Student: Which surface of the target does this nanobody cover?

Tutor: It lies across several strands and adjoining loops of a bacterial PilZ domain-containing protein, where hydrophobic and charged side chains mingle. All the structures and outcomes here come from computation, not experiment.

Student: Here are the sequences, each numbered sequentially rather than by an antibody scheme.

Target: MPTKVSESKQAHGQSTERRRGRRMNSRVPVRLEWDDAGGKRSSAEAHTRIINPYGCMVVLPHSLVLEQRVALTNLSTHSSNAAIIVWKGQSRPDGWEYGVELVAPEMDFWGLEL

Starting nanobody: QVQLVESGGGLVQAGGSLRLSCAASGFTFSNHLMHWYRQAPGKEREWVAAIGRSGSSTHYADSVKGRFTISRDNAKNTVYLQMNSLKPEDTAVYYCNVRKFDAEDGLIPYWGQGTQVTVSS

Structure prediction before any mutation:
Amino acid sequence: MPTKVSESKQAHGQSTERRRGRRMNSRVPVRLEWDDAGGKRSSAEAHTRIINPYGCMVVLPHSLVLEQRVALTNLSTHSSNAAIIVWKGQSRPDGWEYGVELVAPEMDFWGLEL
Amino acid sequence: QVQLVESGGGLVQAGGSLRLSCAASGFTFSNHLMHWYRQAPGKEREWVAAIGRSGSSTHYADSVKGRFTISRDNAKNTVYLQMNSLKPEDTAVYYCNVRKFDAEDGLIPYWGQGTQVTVSS
């Protein structure tokens, strides 16, 4: 049997399967800022495709690498947080999909969620 | 499935040191950022530190910078937190955390059970 059932009993020593963060298929306007390989400050604006308390997905026309450090700003709330590129999807006509992980997530970074 | 098991907590005098370990399994450890959090009695869980996949990039909460060091050993699937110059305010349950990216649901957090650190004055 898969361990998902036994994980409902995981008071001891095991990572529990988290109740999935409430995925919100919201388009939130954000800015990403980073230092490129030459040390020059770059930025891009996008709308998110998926958000939860731990991060988001965006599409950017820039080729970023995994573990690229970025400053992520929610343009609706003006909140900013350090974030890291943790996933890069396939190439698209409008760039690449990126998973963006908030380093120290704040409960209200996205607004009224969670 | 994902399992994170913290160890190394205990009772220590202020100014002392402890080294926490987190043994990880059920995922490709070397492909993921790893985090430490802590939760003091009556307070919300707070982020403490993070480390990149290779161990070369590290990030710290301001309250622990210069005192705590996060590290990892990808051959042993283990992340560590070396805690020096401990203060009573560092008393908390310390948790290991990983977030796995899911293309449909985004970043999904997994937590260990925690290990208690108590710093006496």

Each mutant is compared with the parent, the best design so far. What does H59I with F101N do?

Tutor: Predicted binding is unchanged. In CDR2, isoleucine keeps histidine's contacts with target Arg69, Ile84 and Val103. In CDR3, asparagine holds target Trp87 but loses phenylalanine's reach to Met57 and Gly99. The nanobody shifts, and new hydrogen bonds to target Arg69 may compensate. The parent stays.

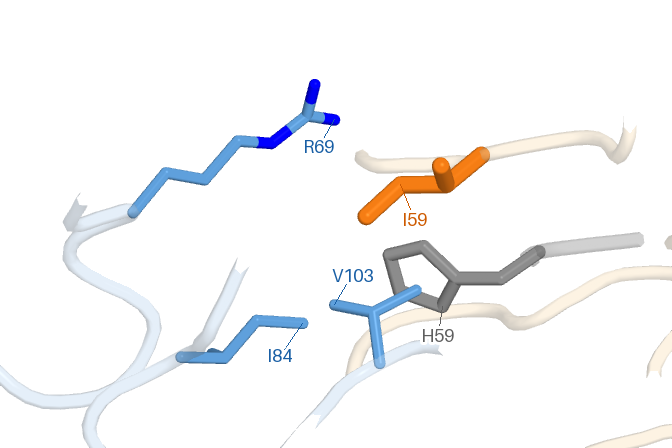
H59I near target Arg69, Ile84 and Val103, with the old side chain gray, the new one orange and target residues blue. These views use one predicted model apiece and draw its polar contacts as dashes; the description keeps to bonds found in a majority of the models.

Student: What about L33H with H59M?

Tutor: Computed binding holds level, so neither is kept. In CDR1, Leu33 rests on target Ile84 and Val86; histidine trades the Val86 contact for a hydrogen bond to target Glu67. Methionine keeps target Arg69 and Val103 but releases Ile84. Gains and losses may cancel.

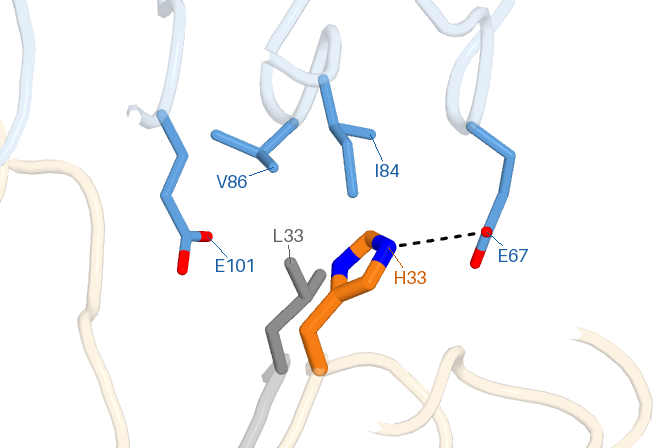
L33H beside target Glu67, Ile84, Val86 and Glu101.

Student: And L33K with H59R?

Tutor: Predicted binding is reduced. Lysine forms a salt bridge with target Glu101 but abandons the hydrophobic pair, while arginine brings positive charge close to target Arg69. Binder Arg99 also loses its hydrogen bond to the target's Leu102 backbone. Either swap could be responsible.

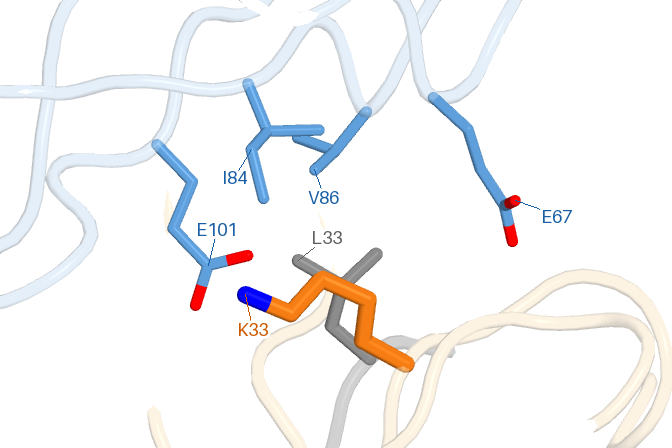
L33K beside target Glu67, Ile84, Val86 and Glu101.

Student: How do L33N, H35S and I108P fare together?

Tutor: Computed binding goes down sharply. The parent's Leu33 covers hydrophobic surface, its His35 hydrogen-bonds to target Glu101, and its Ile108 only grazes target Arg20. The mutant cannot be placed reliably, so there are no new contacts to interpret.

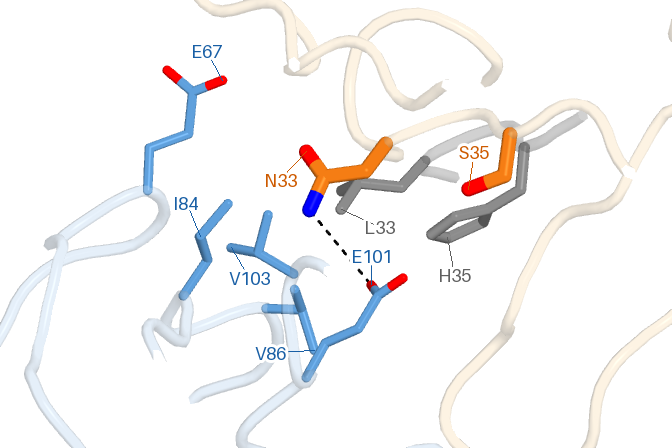
L33N and H35S with target Glu67, Ile84, Val86, Glu101 and Val103.

Student: What happens with F101P and D105A in CDR3?

Tutor: Predicted binding is about the same, and the parent stands. Proline retains only target Trp87. Alanine gives up aspartate's salt bridge to target Arg23 and backbone hydrogen bond to Asn52. Elsewhere, binder Ala103 gains a backbone hydrogen bond to target Arg49 and binder Trp111 meets target Tyr54, perhaps offsetting those losses.

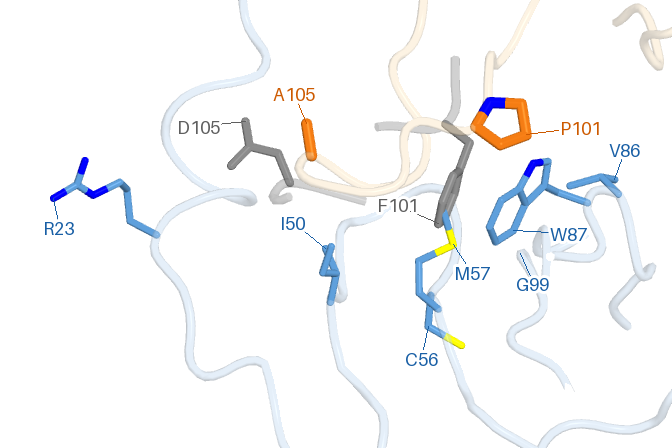
F101P and D105A with target Arg23, Ile50, Met57 and Trp87 among the residues drawn.

Student: And H35Y alone?

Tutor: It reduces predicted binding. Tyrosine still hydrogen-bonds to target Glu101 and now packs against it, but the nanobody moves and its Phe101 leaves target Gly99. The larger ring may fit this space poorly.

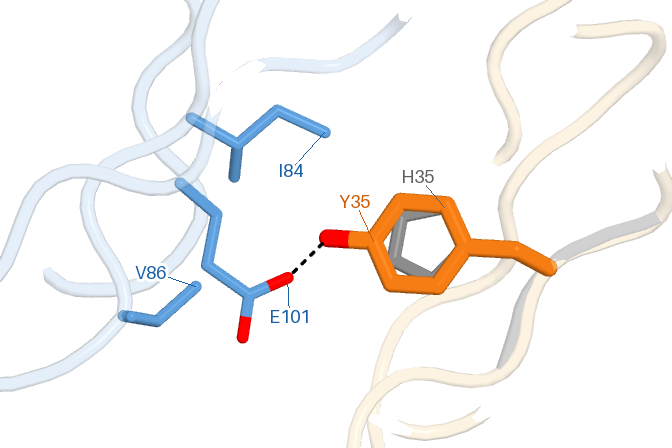
H35Y near target Ile84, Val86 and Glu101, with the old binder laid onto the new pose.

Student: What does L33K do by itself?

Tutor: Computed binding goes down. Lysine leaves target Ile84 and Val86 to lie against Glu101. Binder Arg99 loses both its packing on that glutamate and its bond to the target's Leu102 backbone. A second positive side chain here seems to disturb the first.

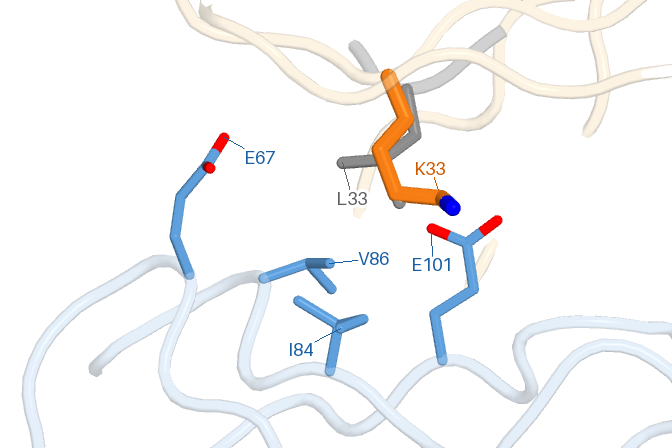
L33K alone, with target Glu67, Ile84, Val86 and Glu101.

Student: What about E104R in CDR3?

Tutor: Predicted binding is improved, and this becomes the parent. Glutamate makes a backbone hydrogen bond to target Arg23, whereas arginine merely brushes Arg23 and Ile50. Binder His59 also slips off target Ile84. These contacts do not explain the gain.

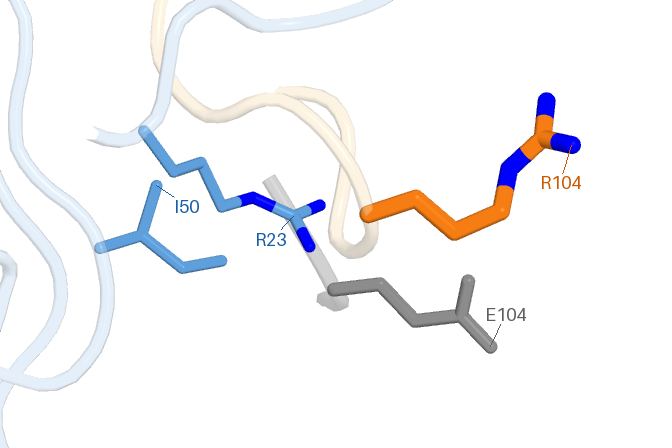
E104R near target Arg23 and Ile50.

Student: On that parent, how does L33K with R53L do?

Tutor: Computed binding drops steeply. Lysine keeps target Ile84 and adds Glu101, again with the same losses at binder Arg99. In CDR2, leucine keeps the backbone hydrogen bond to target Glu67 but loses arginine's salt bridge there and its packing on Leu66. That may compound lysine's cost.

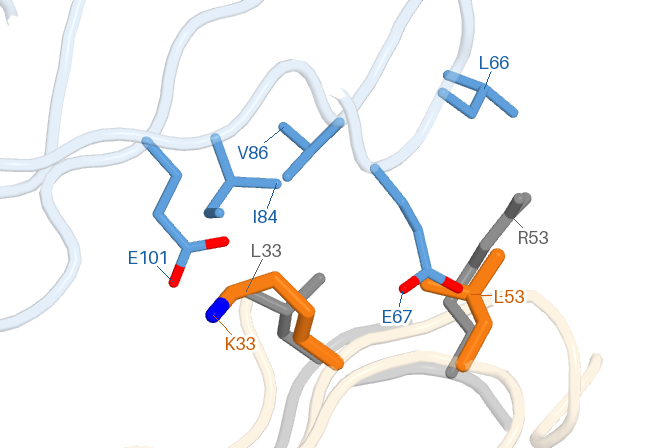
L33K and R53L with target Leu66, Glu67, Ile84, Val86 and Glu101.

Student: And D105T, G106R and Y110H?

Tutor: Predicted binding is greatly reduced. Threonine loses the salt bridge to target Arg23, residue 106 still only skims target Ile50 and Asn52, and neither version of 110 makes lasting contact. Removing an acid while adding arginine may be unfavorable near the target's arginine-rich stretch, though no swap is isolated.

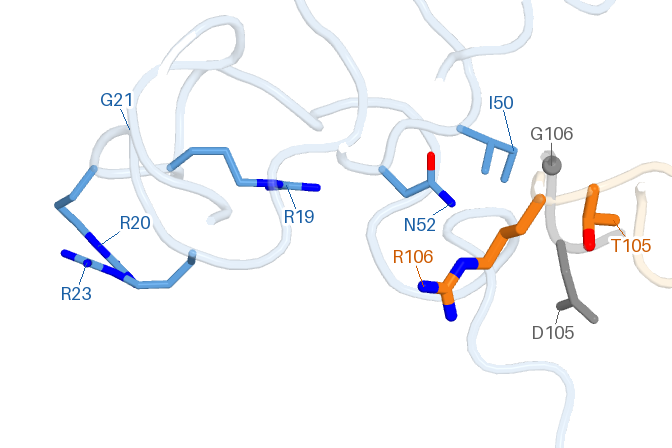
D105T and G106R with target Arg19, Arg20, Gly21, Arg23, Ile50 and Asn52.

Student: What comes of L33W, G52R and F101Y?

Tutor: Computed binding shows no real change, so they are not carried forward. Tryptophan keeps target Ile84, adds Val103 and hydrogen-bonds to Glu67. Arginine, unlike glycine, forms a salt bridge with target Glu67, but sits near the like-charged Arg69. Tyrosine preserves phenylalanine's contacts. Meanwhile, binder Arg53 loses part of its hold, possibly cancelling the gains.

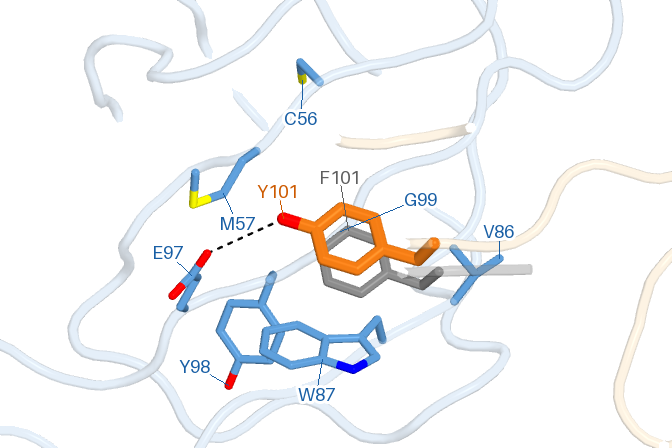
F101Y among target residues including Met57, Val86, Trp87 and Gly99.

Student: And L33I?

Tutor: Down goes computed binding. Leucine in this parent touches only target Ile84, while isoleucine reaches Val86 too. Binder His59 exchanges target Val103 for Ile84 and a hydrogen bond to Arg69. The contacts offer no clear cause, but hydrophobicity alone seems insufficient at 33.

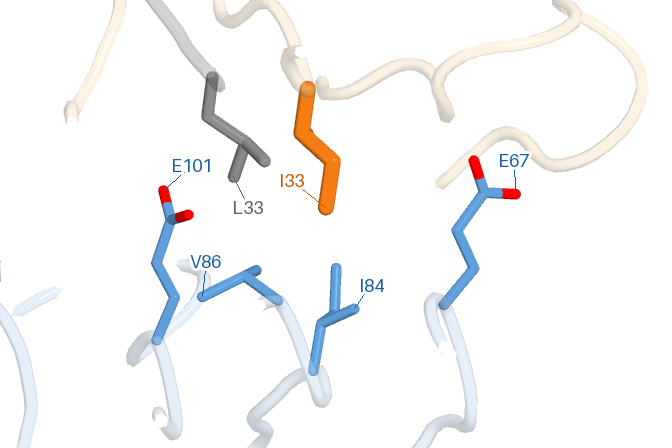
L33I beside target Glu67, Ile84, Val86 and Glu101.

Student: How about F101Y, I108Y and Y110F?

Tutor: Predicted binding is reduced. This time Tyr101 keeps target Met57 and Trp87 but misses Gly99. Tyr108 just grazes target Ser8 and Lys9, and 110 remains unengaged. Binder Leu107 moves from target Gly55 to Val86, so the loop may sit less well.

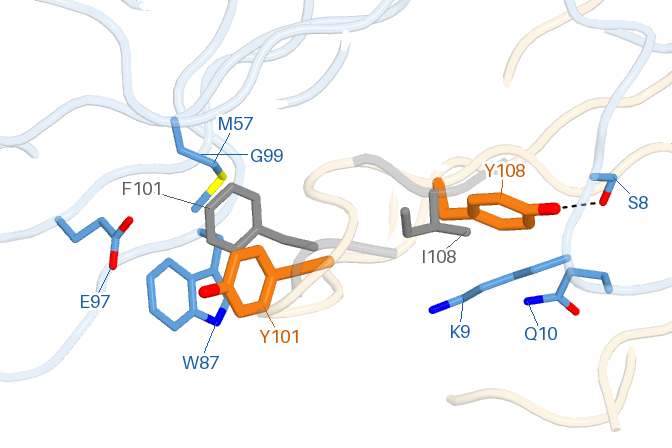
F101Y and I108Y with target residues including Ser8, Lys9, Met57, Trp87 and Gly99.

Student: What about R104K with L107Q?

Tutor: This pair lowers computed binding. Lysine brushes target Ile50 but no longer Arg23. Glutamine keeps leucine's backbone hydrogen bond to target Asn52 and its packing on Tyr54 and Glu101, but loses Gly55. A polar side chain may suit that spot less, though lysine could share the blame.

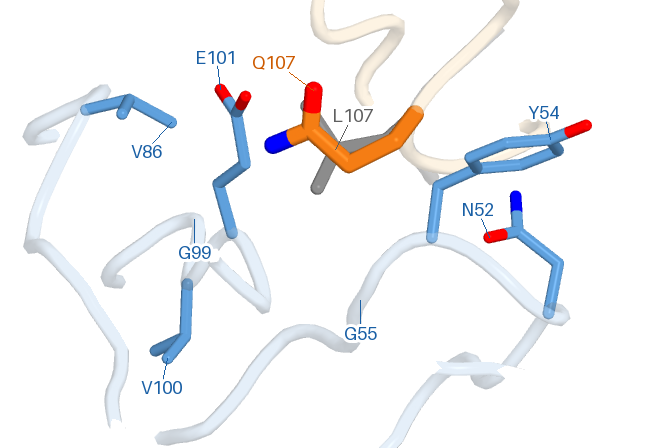
L107Q among target residues including Asn52, Tyr54, Gly55 and Glu101.

Student: And L33M with L107F?

Tutor: Computed binding goes up, making this the parent. Methionine keeps target Ile84 and reaches Glu101 without lysine's charge. Phenylalanine retains leucine's contacts and extends over target Val86, Gly99 and Val100. Binder Arg53 loses its salt bridge to target Glu67, while binder Ser54 gains a hydrogen bond there. Broader packing plausibly helps, but the credit cannot be divided.

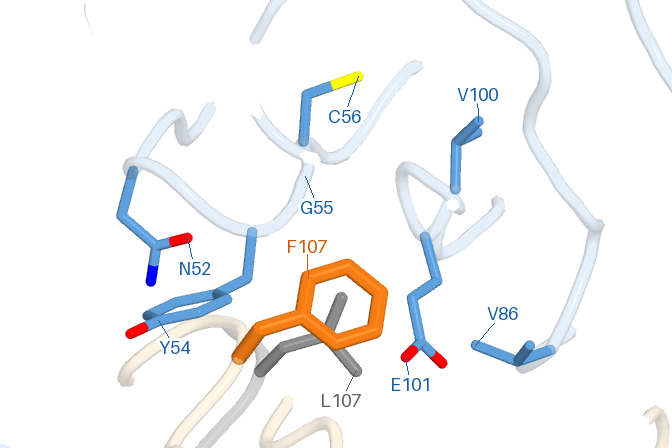
L107F among target residues including Asn52, Tyr54, Gly55, Val86, Val100 and Glu101.

Student: What do G52P, A103P and F107P do?

Tutor: Predicted binding is improved, and all three are kept. Pro52, like glycine, barely meets target Glu67, and now grazes Ile84. Pro103 rests on target Trp87 as alanine does. Pro107 keeps target Asn52, Tyr54 and Gly55 but surrenders the ring's wider reach. Binder Phe101 picks up target Val86, and binder Asp105 makes a backbone hydrogen bond to target Asn52. Prolines restrict backbone motion, so they may hold the loops in a suitable shape.

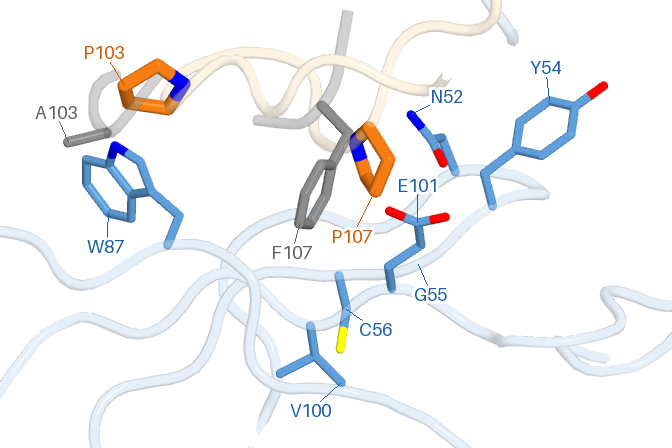
F107P and A103P with target residues including Asn52, Tyr54, Gly55 and Trp87.

Student: Which design is best overall?

Tutor: That one, carrying L33M, G52P, A103P, E104R and L107P. Its predicted binding is far better than the start's, and its modelled interface is confident.

Its sequence is: QVQLVESGGGLVQAGGSLRLSCAASGFTFSNHMMHWYRQAPGKEREWVAAIPRSGSSTHYADSVKGRFTISRDNAKNTVYLQMNSLKPEDTAVYYCNVRKFDPRDGPIPYWGQGTQVTVSS

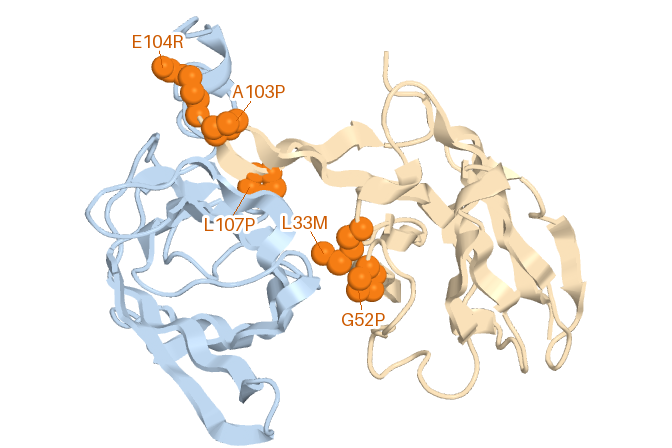
The whole final complex, with the target pale blue, the binder pale orange and side chains that differ from the start as orange spheres.

Student: So what does this target want from a binder?

Tutor: The predictions favor binder His35 and Arg99 meeting target Glu101, with an uncharged side chain such as methionine at 33 over target Ile84. Binder Trp47 and His59 cover target Val103, and binder Arg53 and Ser54 engage target Glu67. In CDR3, Phe101 spans the patch around target Met57 and Trp87, although smaller residues are tolerated in combinations. Position 107 favors a nonpolar residue against target Tyr54 and Gly55, with its backbone bonded to Asn52. Arginine is preferred over glutamate at 104, and prolines at 52, 103 and 107 are favored as a set.

The predictions disfavor lysine or isoleucine at binder 33 and tyrosine at 35. Less certainly, they argue against adding positive charge at 59 or 106, near the target's own arginines.